# Designing a minibinder against a DUF86 protein

The helical site on this DUF86 domain-containing protein from Sphingobacteriaceae mixes nonpolar side chains with amides and charged groups. A binder has to cover the nonpolar surface while leaving the polar groups with either water or a new partner.

Target sequence: MRNDTLNDKTRLLHILEAISEIESYIITVDHSTFLDSSLVRNATLMQIQVIGEAVSHLSESLKSQSPEAEWRQIRSTRNIIAHQYFGIDFEIVWDIASVKLPIFKNQVQHILATSFNEPF

Starting binder sequence: QPSPEFRILLRAMRRLQPPLVLYEEEDEAGDDEAESAASLEAMFDLLFAMLDDARDNITPEEYAFVLDWIRARRARFRARRAARQ

The two are predicted to dock like this:
């Protein structure tokens, strides 16, 4: 019934894939170029939503063992679209993509290396 | 060779496939089923917007493929949700 360790590992790997995708979108653009590209903005936001959903499905055991990771902050990103009646604030999207996710990526990689013995 | 725009679309579409979608159905009683459903609906709206943004840089065949995929997937999601009510 409960295979949280295997499911958690798969979810963490999916999170890394989504972060890598975002990095590929923004690697060569600055803030203003990002804001001007509707496809890049929406693709970035889509991957952020995926990350937030994946975090919501991680086990509480994993989250309690790794309290340094910003689980709550990242999970709350899944509601960015749903709560933006007058439009999406792409300044927040840029901040998540360019600042918060690189930090979170390092935290996820550390968990995979220490708790799941995964090289990256 | 598919365009960069089509590859972005394909990768976004893959994120809306199992296990993510199937896992959400199993977790309906957890963290506010209505909020999770709204988030997933918003992701389909984003995919439609991305498809529209990419239109000039993909073929009509690629456009039709993605459009049909989004419609079918959203319909499947909505049908599963309705069946649980």

The 85-residue binder approaches with its first two helices, covering the target's Leu39, Met46 and Val50 and reaching the charged residues around them. All structures and effects on binding described here are computed predictions, not measurements.

1. L16I, P18K and D53N together score above the starting design. In the binder's first helix, Ile16 covers target Met46 as leucine did, and Lys18 reaches target His14, where proline had no lasting partner. In the second helix, Asn53 stays against target Ser38 and Leu39 and keeps the hydrogen bond to Asn42. This variant cannot apportion the credit, and all three edits are carried forward.

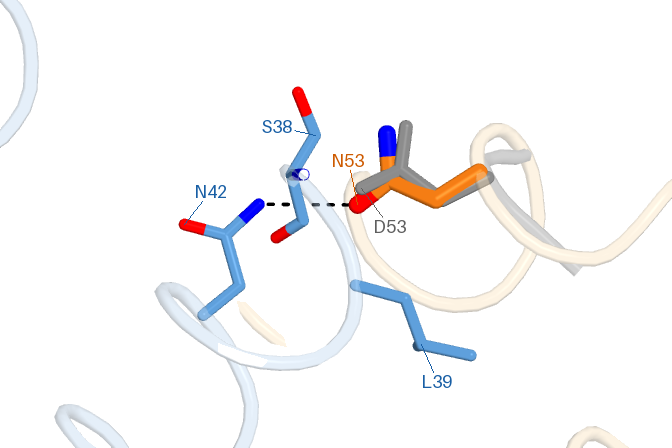
D53N beside target Ser38, Leu39 and Asn42, with the old side chain gray, the new one orange and target residues blue. Only one of the repeated predictions is pictured each time, with dashes for its possible hydrogen bonds; the text counts only contacts that most of the models share.

2. A12V, K18Y and S36R are strongly disfavored by the calculation. Binder Val12 presses against target Ala43 and Met46, Tyr18 lies on target His14 and Ala54, and Arg36 forms a salt bridge with target Glu53. However, Arg36 also approaches the target's positive Arg78, and binder Ile16 loses Met46. Repulsion or crowding may outweigh the new contacts.

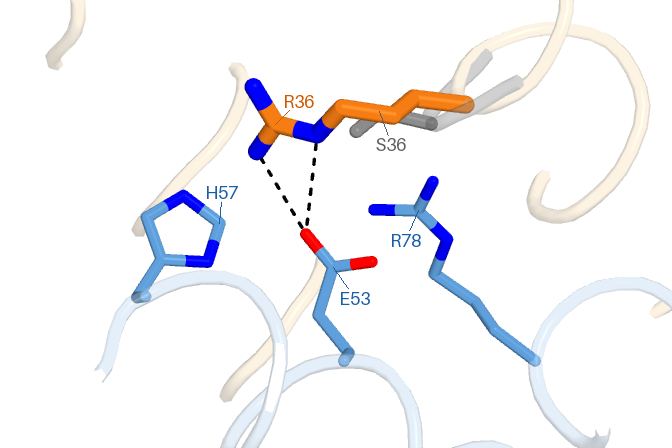
S36R with target Glu53, His57 and Arg78.

3. M43R scores about level with the best design so far. In the second helix, binder Met43 spans target Met46, Gln49, Val50 and Glu53. Arginine keeps Met46 and forms a salt bridge with Glu53, apparently an even exchange of packing for charge pairing. Methionine stays.

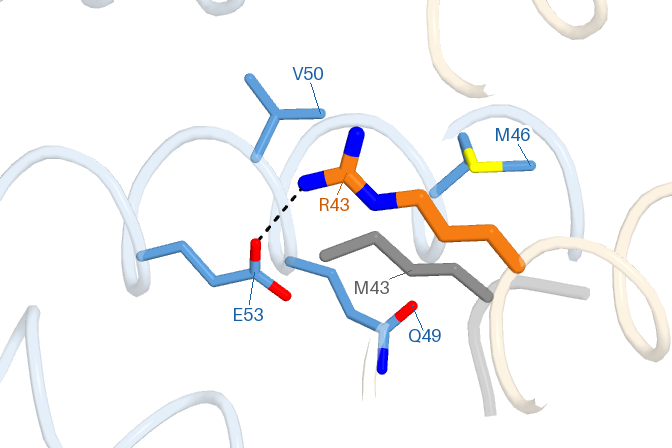
M43R with target Met46, Gln49, Val50 and Glu53.

4. With R15K, E35L and A49D, the design is predicted to bind far more weakly. The variant cannot be placed reliably, so only the old contacts offer clues. Binder Arg15 pairs with target Glu17, and Ala49 grazes target Asn42. Binder Glu35 forms salt bridges with target Arg75 and Arg78, which leucine cannot do, though any of the edits could be responsible.

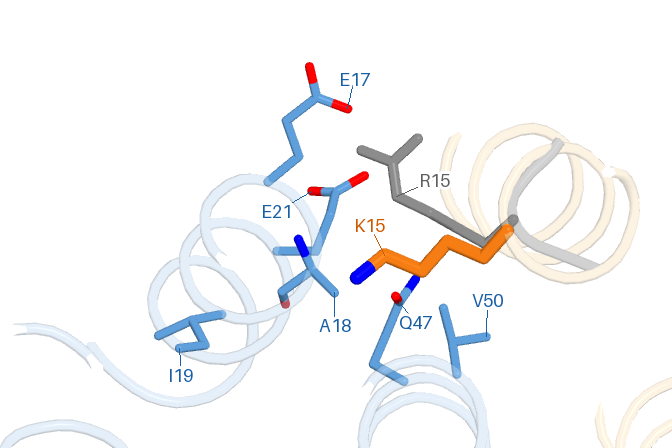
R15K laid onto the earlier design's pose, with target Glu17, Ala18, Ile19, Glu21, Gln47 and Val50.

5. S36K is predicted to be harmful. Binder Ser36 only skims target Glu53 and Arg78, and the longer lysine finds no firm partner either. Binder Asp32 also loses its salt bridge to Arg78. As with arginine at this position, a positive charge near Arg78 is a plausible cost.

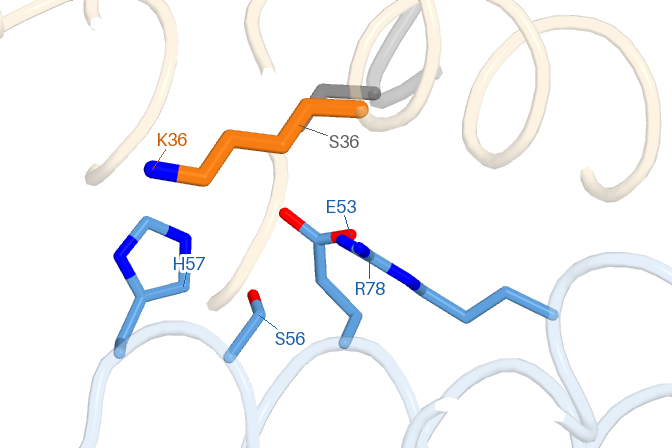
S36K with target Glu53, Ser56, His57 and Arg78.

6. N53D scores far below the best design so far. This reversal isolates one edit from the first variant and supports the value of binder Asn53. Both side chains touch target Ser38 and Leu39 and hydrogen-bond to Asn42, so local contacts do not explain the drop, although binder Arg11 and Arg15 lose some packing elsewhere. Partly burying a charged carboxylate may cost more than burying a neutral amide.

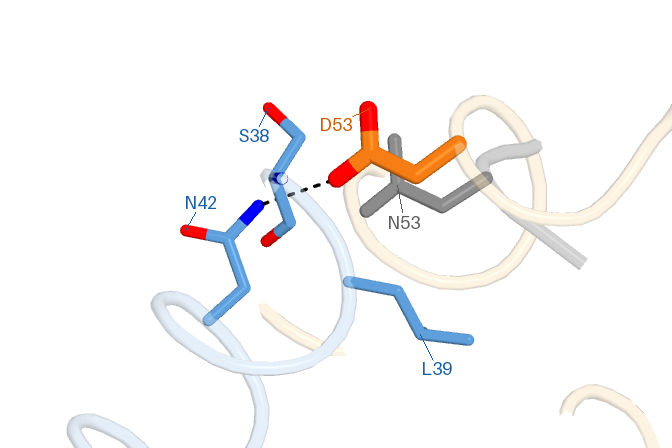
N53D with target Ser38, Leu39 and Asn42.

7. A42D is favored by the calculation and joins the best design so far. This second-helix position moves its contact from target Ala82 to Ile81. No salt bridge appears, so the contacts give no clear reason for the gain.

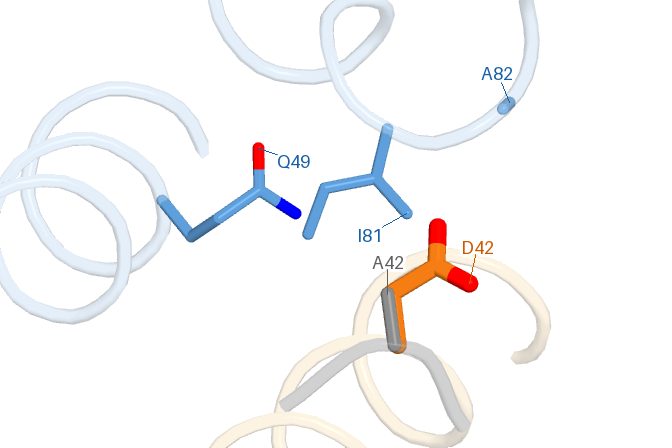
A42D with target Gln49, Ile81 and Ala82.

8. S36P, L47M and M50T are predicted to be very harmful, and no dependable model of the complex emerges. Before the edits, binder Ser36 hydrogen-bonds to target Glu53, Leu47 rests on target Met46, and Met50 covers target Leu39, Asn42, Ala43 and Met46. Threonine may be too short for that patch, and proline may distort the helix, but their effects cannot be separated.

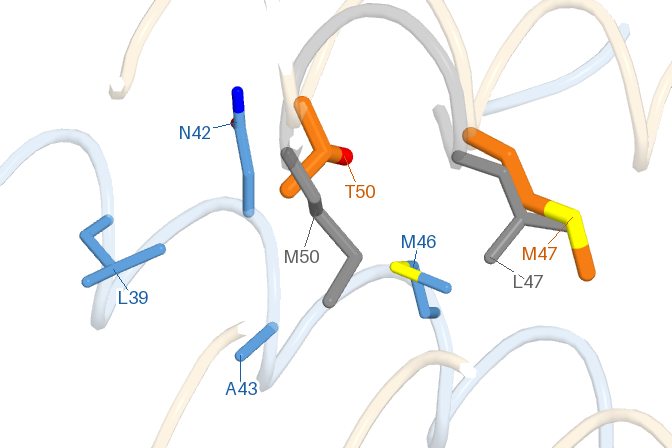
M50T and L47M with target Leu39, Asn42, Ala43 and Met46.

9. E5Y, S36Y and M43T score far below the best design so far, again leaving the binder's placement uncertain. The edits replace binder Glu5 against target Leu39, Ser36 beside target Glu53, and the widely connected Met43. Lost methionine packing and bulky tyrosine rings are both possible causes.

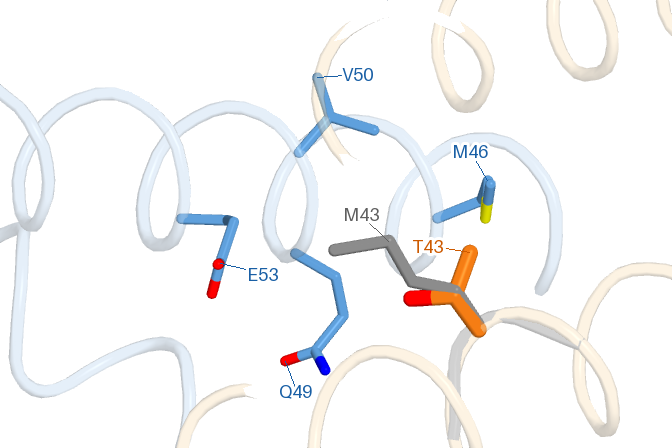
M43T laid onto the earlier design's pose, with target Met46, Gln49, Val50 and Glu53.

10. The variant with L22H, E26S and D42T is predicted to bind more tightly, and all three edits are kept. Binder His22 hydrogen-bonds to target His57, which leucine only brushed. Binder Thr42 retains target Ile81 and adds Gln49, while loop position 26 has no regular partner before or after. Either position 22 or 42 could account for the gain, but neither is tested alone here.

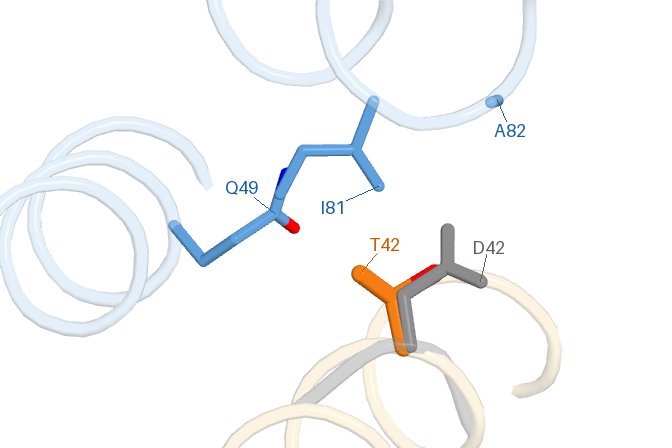
D42T with target Gln49, Ile81 and Ala82.

11. R11N is predicted to be helpful and is carried forward. In the first helix, binder Arg11 forms a salt bridge with target Glu21, whereas Asn11 hydrogen-bonds to both Glu21 and target Gln47. An amide can donate and accept hydrogen bonds, which may suit these neighbors better than a long, flexible charged group does.

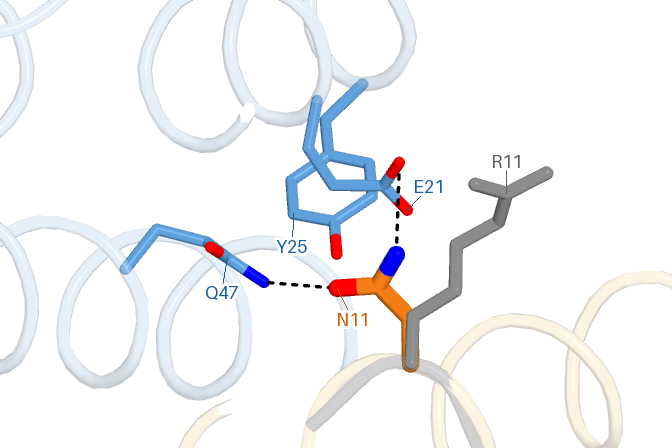
R11N with target Glu21, Tyr25 and Gln47.

12. P2L, A12L and D32E are heavily disfavored by the calculation. Binder positions 2 and 32 make no persistent target contact in either form. Binder Ala12 just reaches target Met46, while leucine pushes against Ala43, Met46 and Gln47. Binder Asn53 also loses its packing and its hydrogen bond to target Asn42, bonding to Ser38 instead, which suggests a shifted interface.

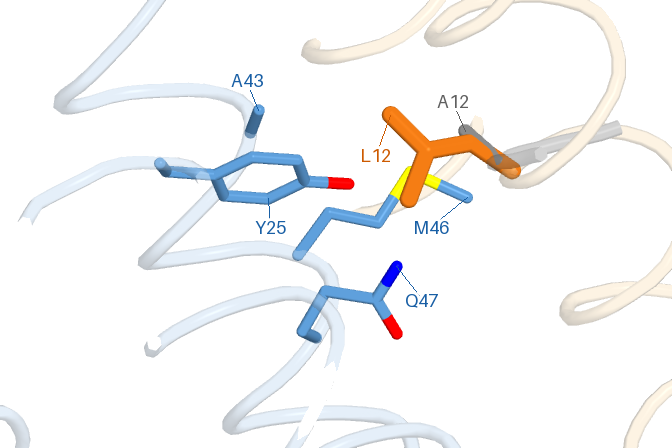
A12L with target Tyr25, Ala43, Met46 and Gln47.

13. A12L, A29V and D45S give a design predicted to bind much more weakly. Binder positions 29 and 45 do not engage the target, and Leu12 meets the same residues as before. Binder Ile8 loses target Leu39, and Thr42 loses target Gln49. Suspicion falls on the shared leucine.

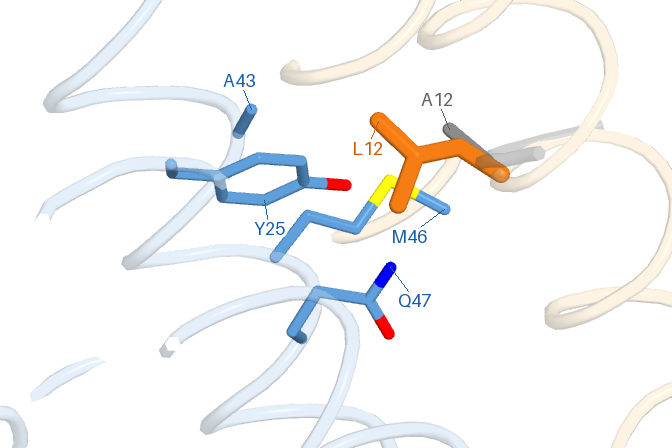
A12L in this variant, beside target Tyr25, Ala43, Met46 and Gln47.

14. A12L alone scores far below the best design so far, so this edit is sufficient for a large loss. Leucine again meets target Ala43, Met46 and Gln47, while binder Ile8, Thr42 and Met43 lose contact with target Leu39, Gln49 and Glu53, respectively. It probably acts as a wedge, gaining local contact at the expense of the wider fit.

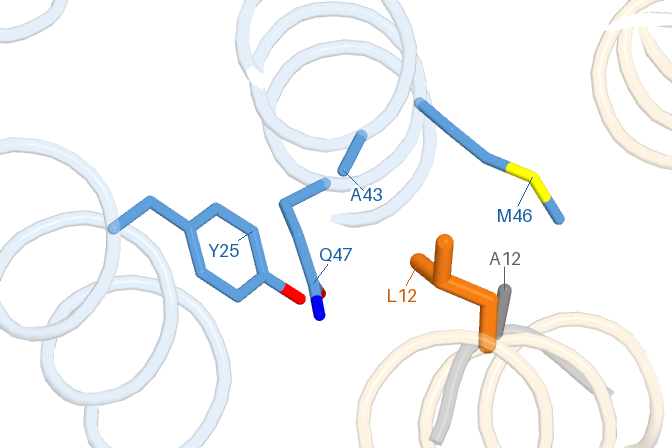
A12L as a single edit, with target Tyr25, Ala43, Met46 and Gln47.

15. N53V is disfavored by the calculation. Valine still lies against target Ser38 and Leu39, but its side chain cannot hydrogen-bond to Asn42. Together with the aspartate result, this suggests that the position needs a group that is both polar and neutral.

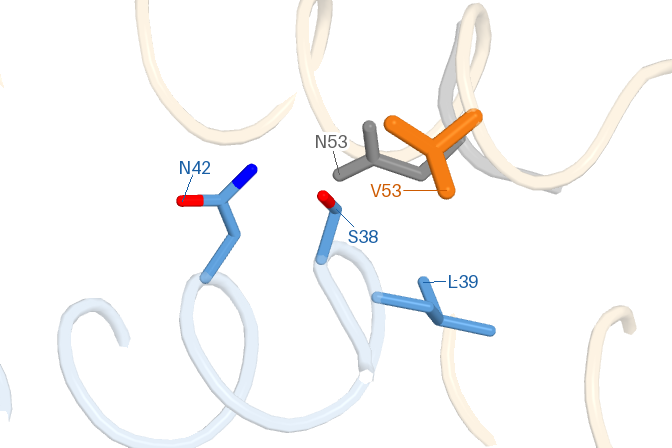
N53V with target Ser38, Leu39 and Asn42.

16. E61D is predicted to be harmless but brings no gain, and it is not kept. The position lies in the binder's third helix, where neither acid makes sustained contact with the target.

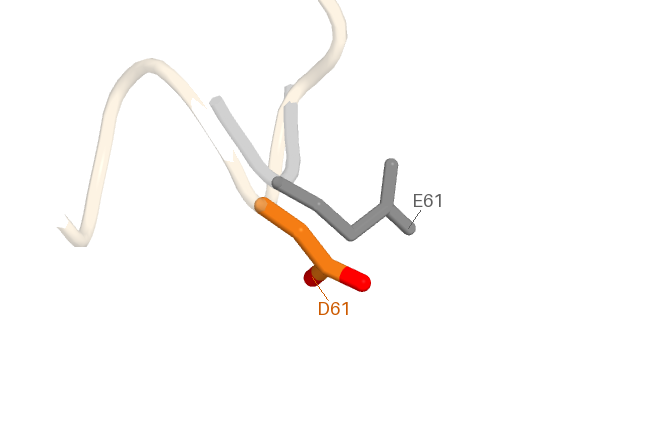
E61D, with no target residue close enough to be drawn.

The best design overall is variant 11, which scores far above the start and carries R11N, L16I, P18K, L22H, E26S, A42T and D53N.

Final binder sequence: QPSPEFRILLNAMRRIQKPLVHYEESDEAGDDEAESAASLETMFDLLFAMLDNARDNITPEEYAFVLDWIRARRARFRARRAARQ

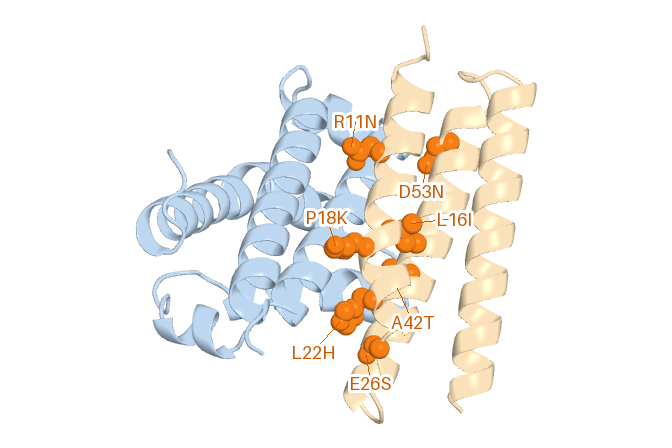
The final complex, with the target pale blue, the binder pale orange and side chains that differ from the start as orange spheres.

The predictions favor a nonpolar center, with binder Ile16, Met43, Leu46, Leu47 and Met50 around target Met46, and binder Ile8 against target Tyr25 and Leu39. That picture rests mostly on modelled contacts, and position 43 also tolerates arginine. The clearest single-edit evidence favors neutral amides: binder Asn11 facing target Glu21 and Gln47, and binder Asn53 facing target Asn42.

Around this center, the favored design pairs binder Arg15 with target Glu17, and binder Glu35 with target Arg75 and Arg78. Binder Lys18, His22 and Thr42 meet target His14, His57 and Ile81, respectively, although each arrives with other edits. The predictions argue for keeping alanine at binder position 12 and serine at 36, and for avoiding bulk at 12, positive charge at 36, and an acidic or purely nonpolar side chain at 53.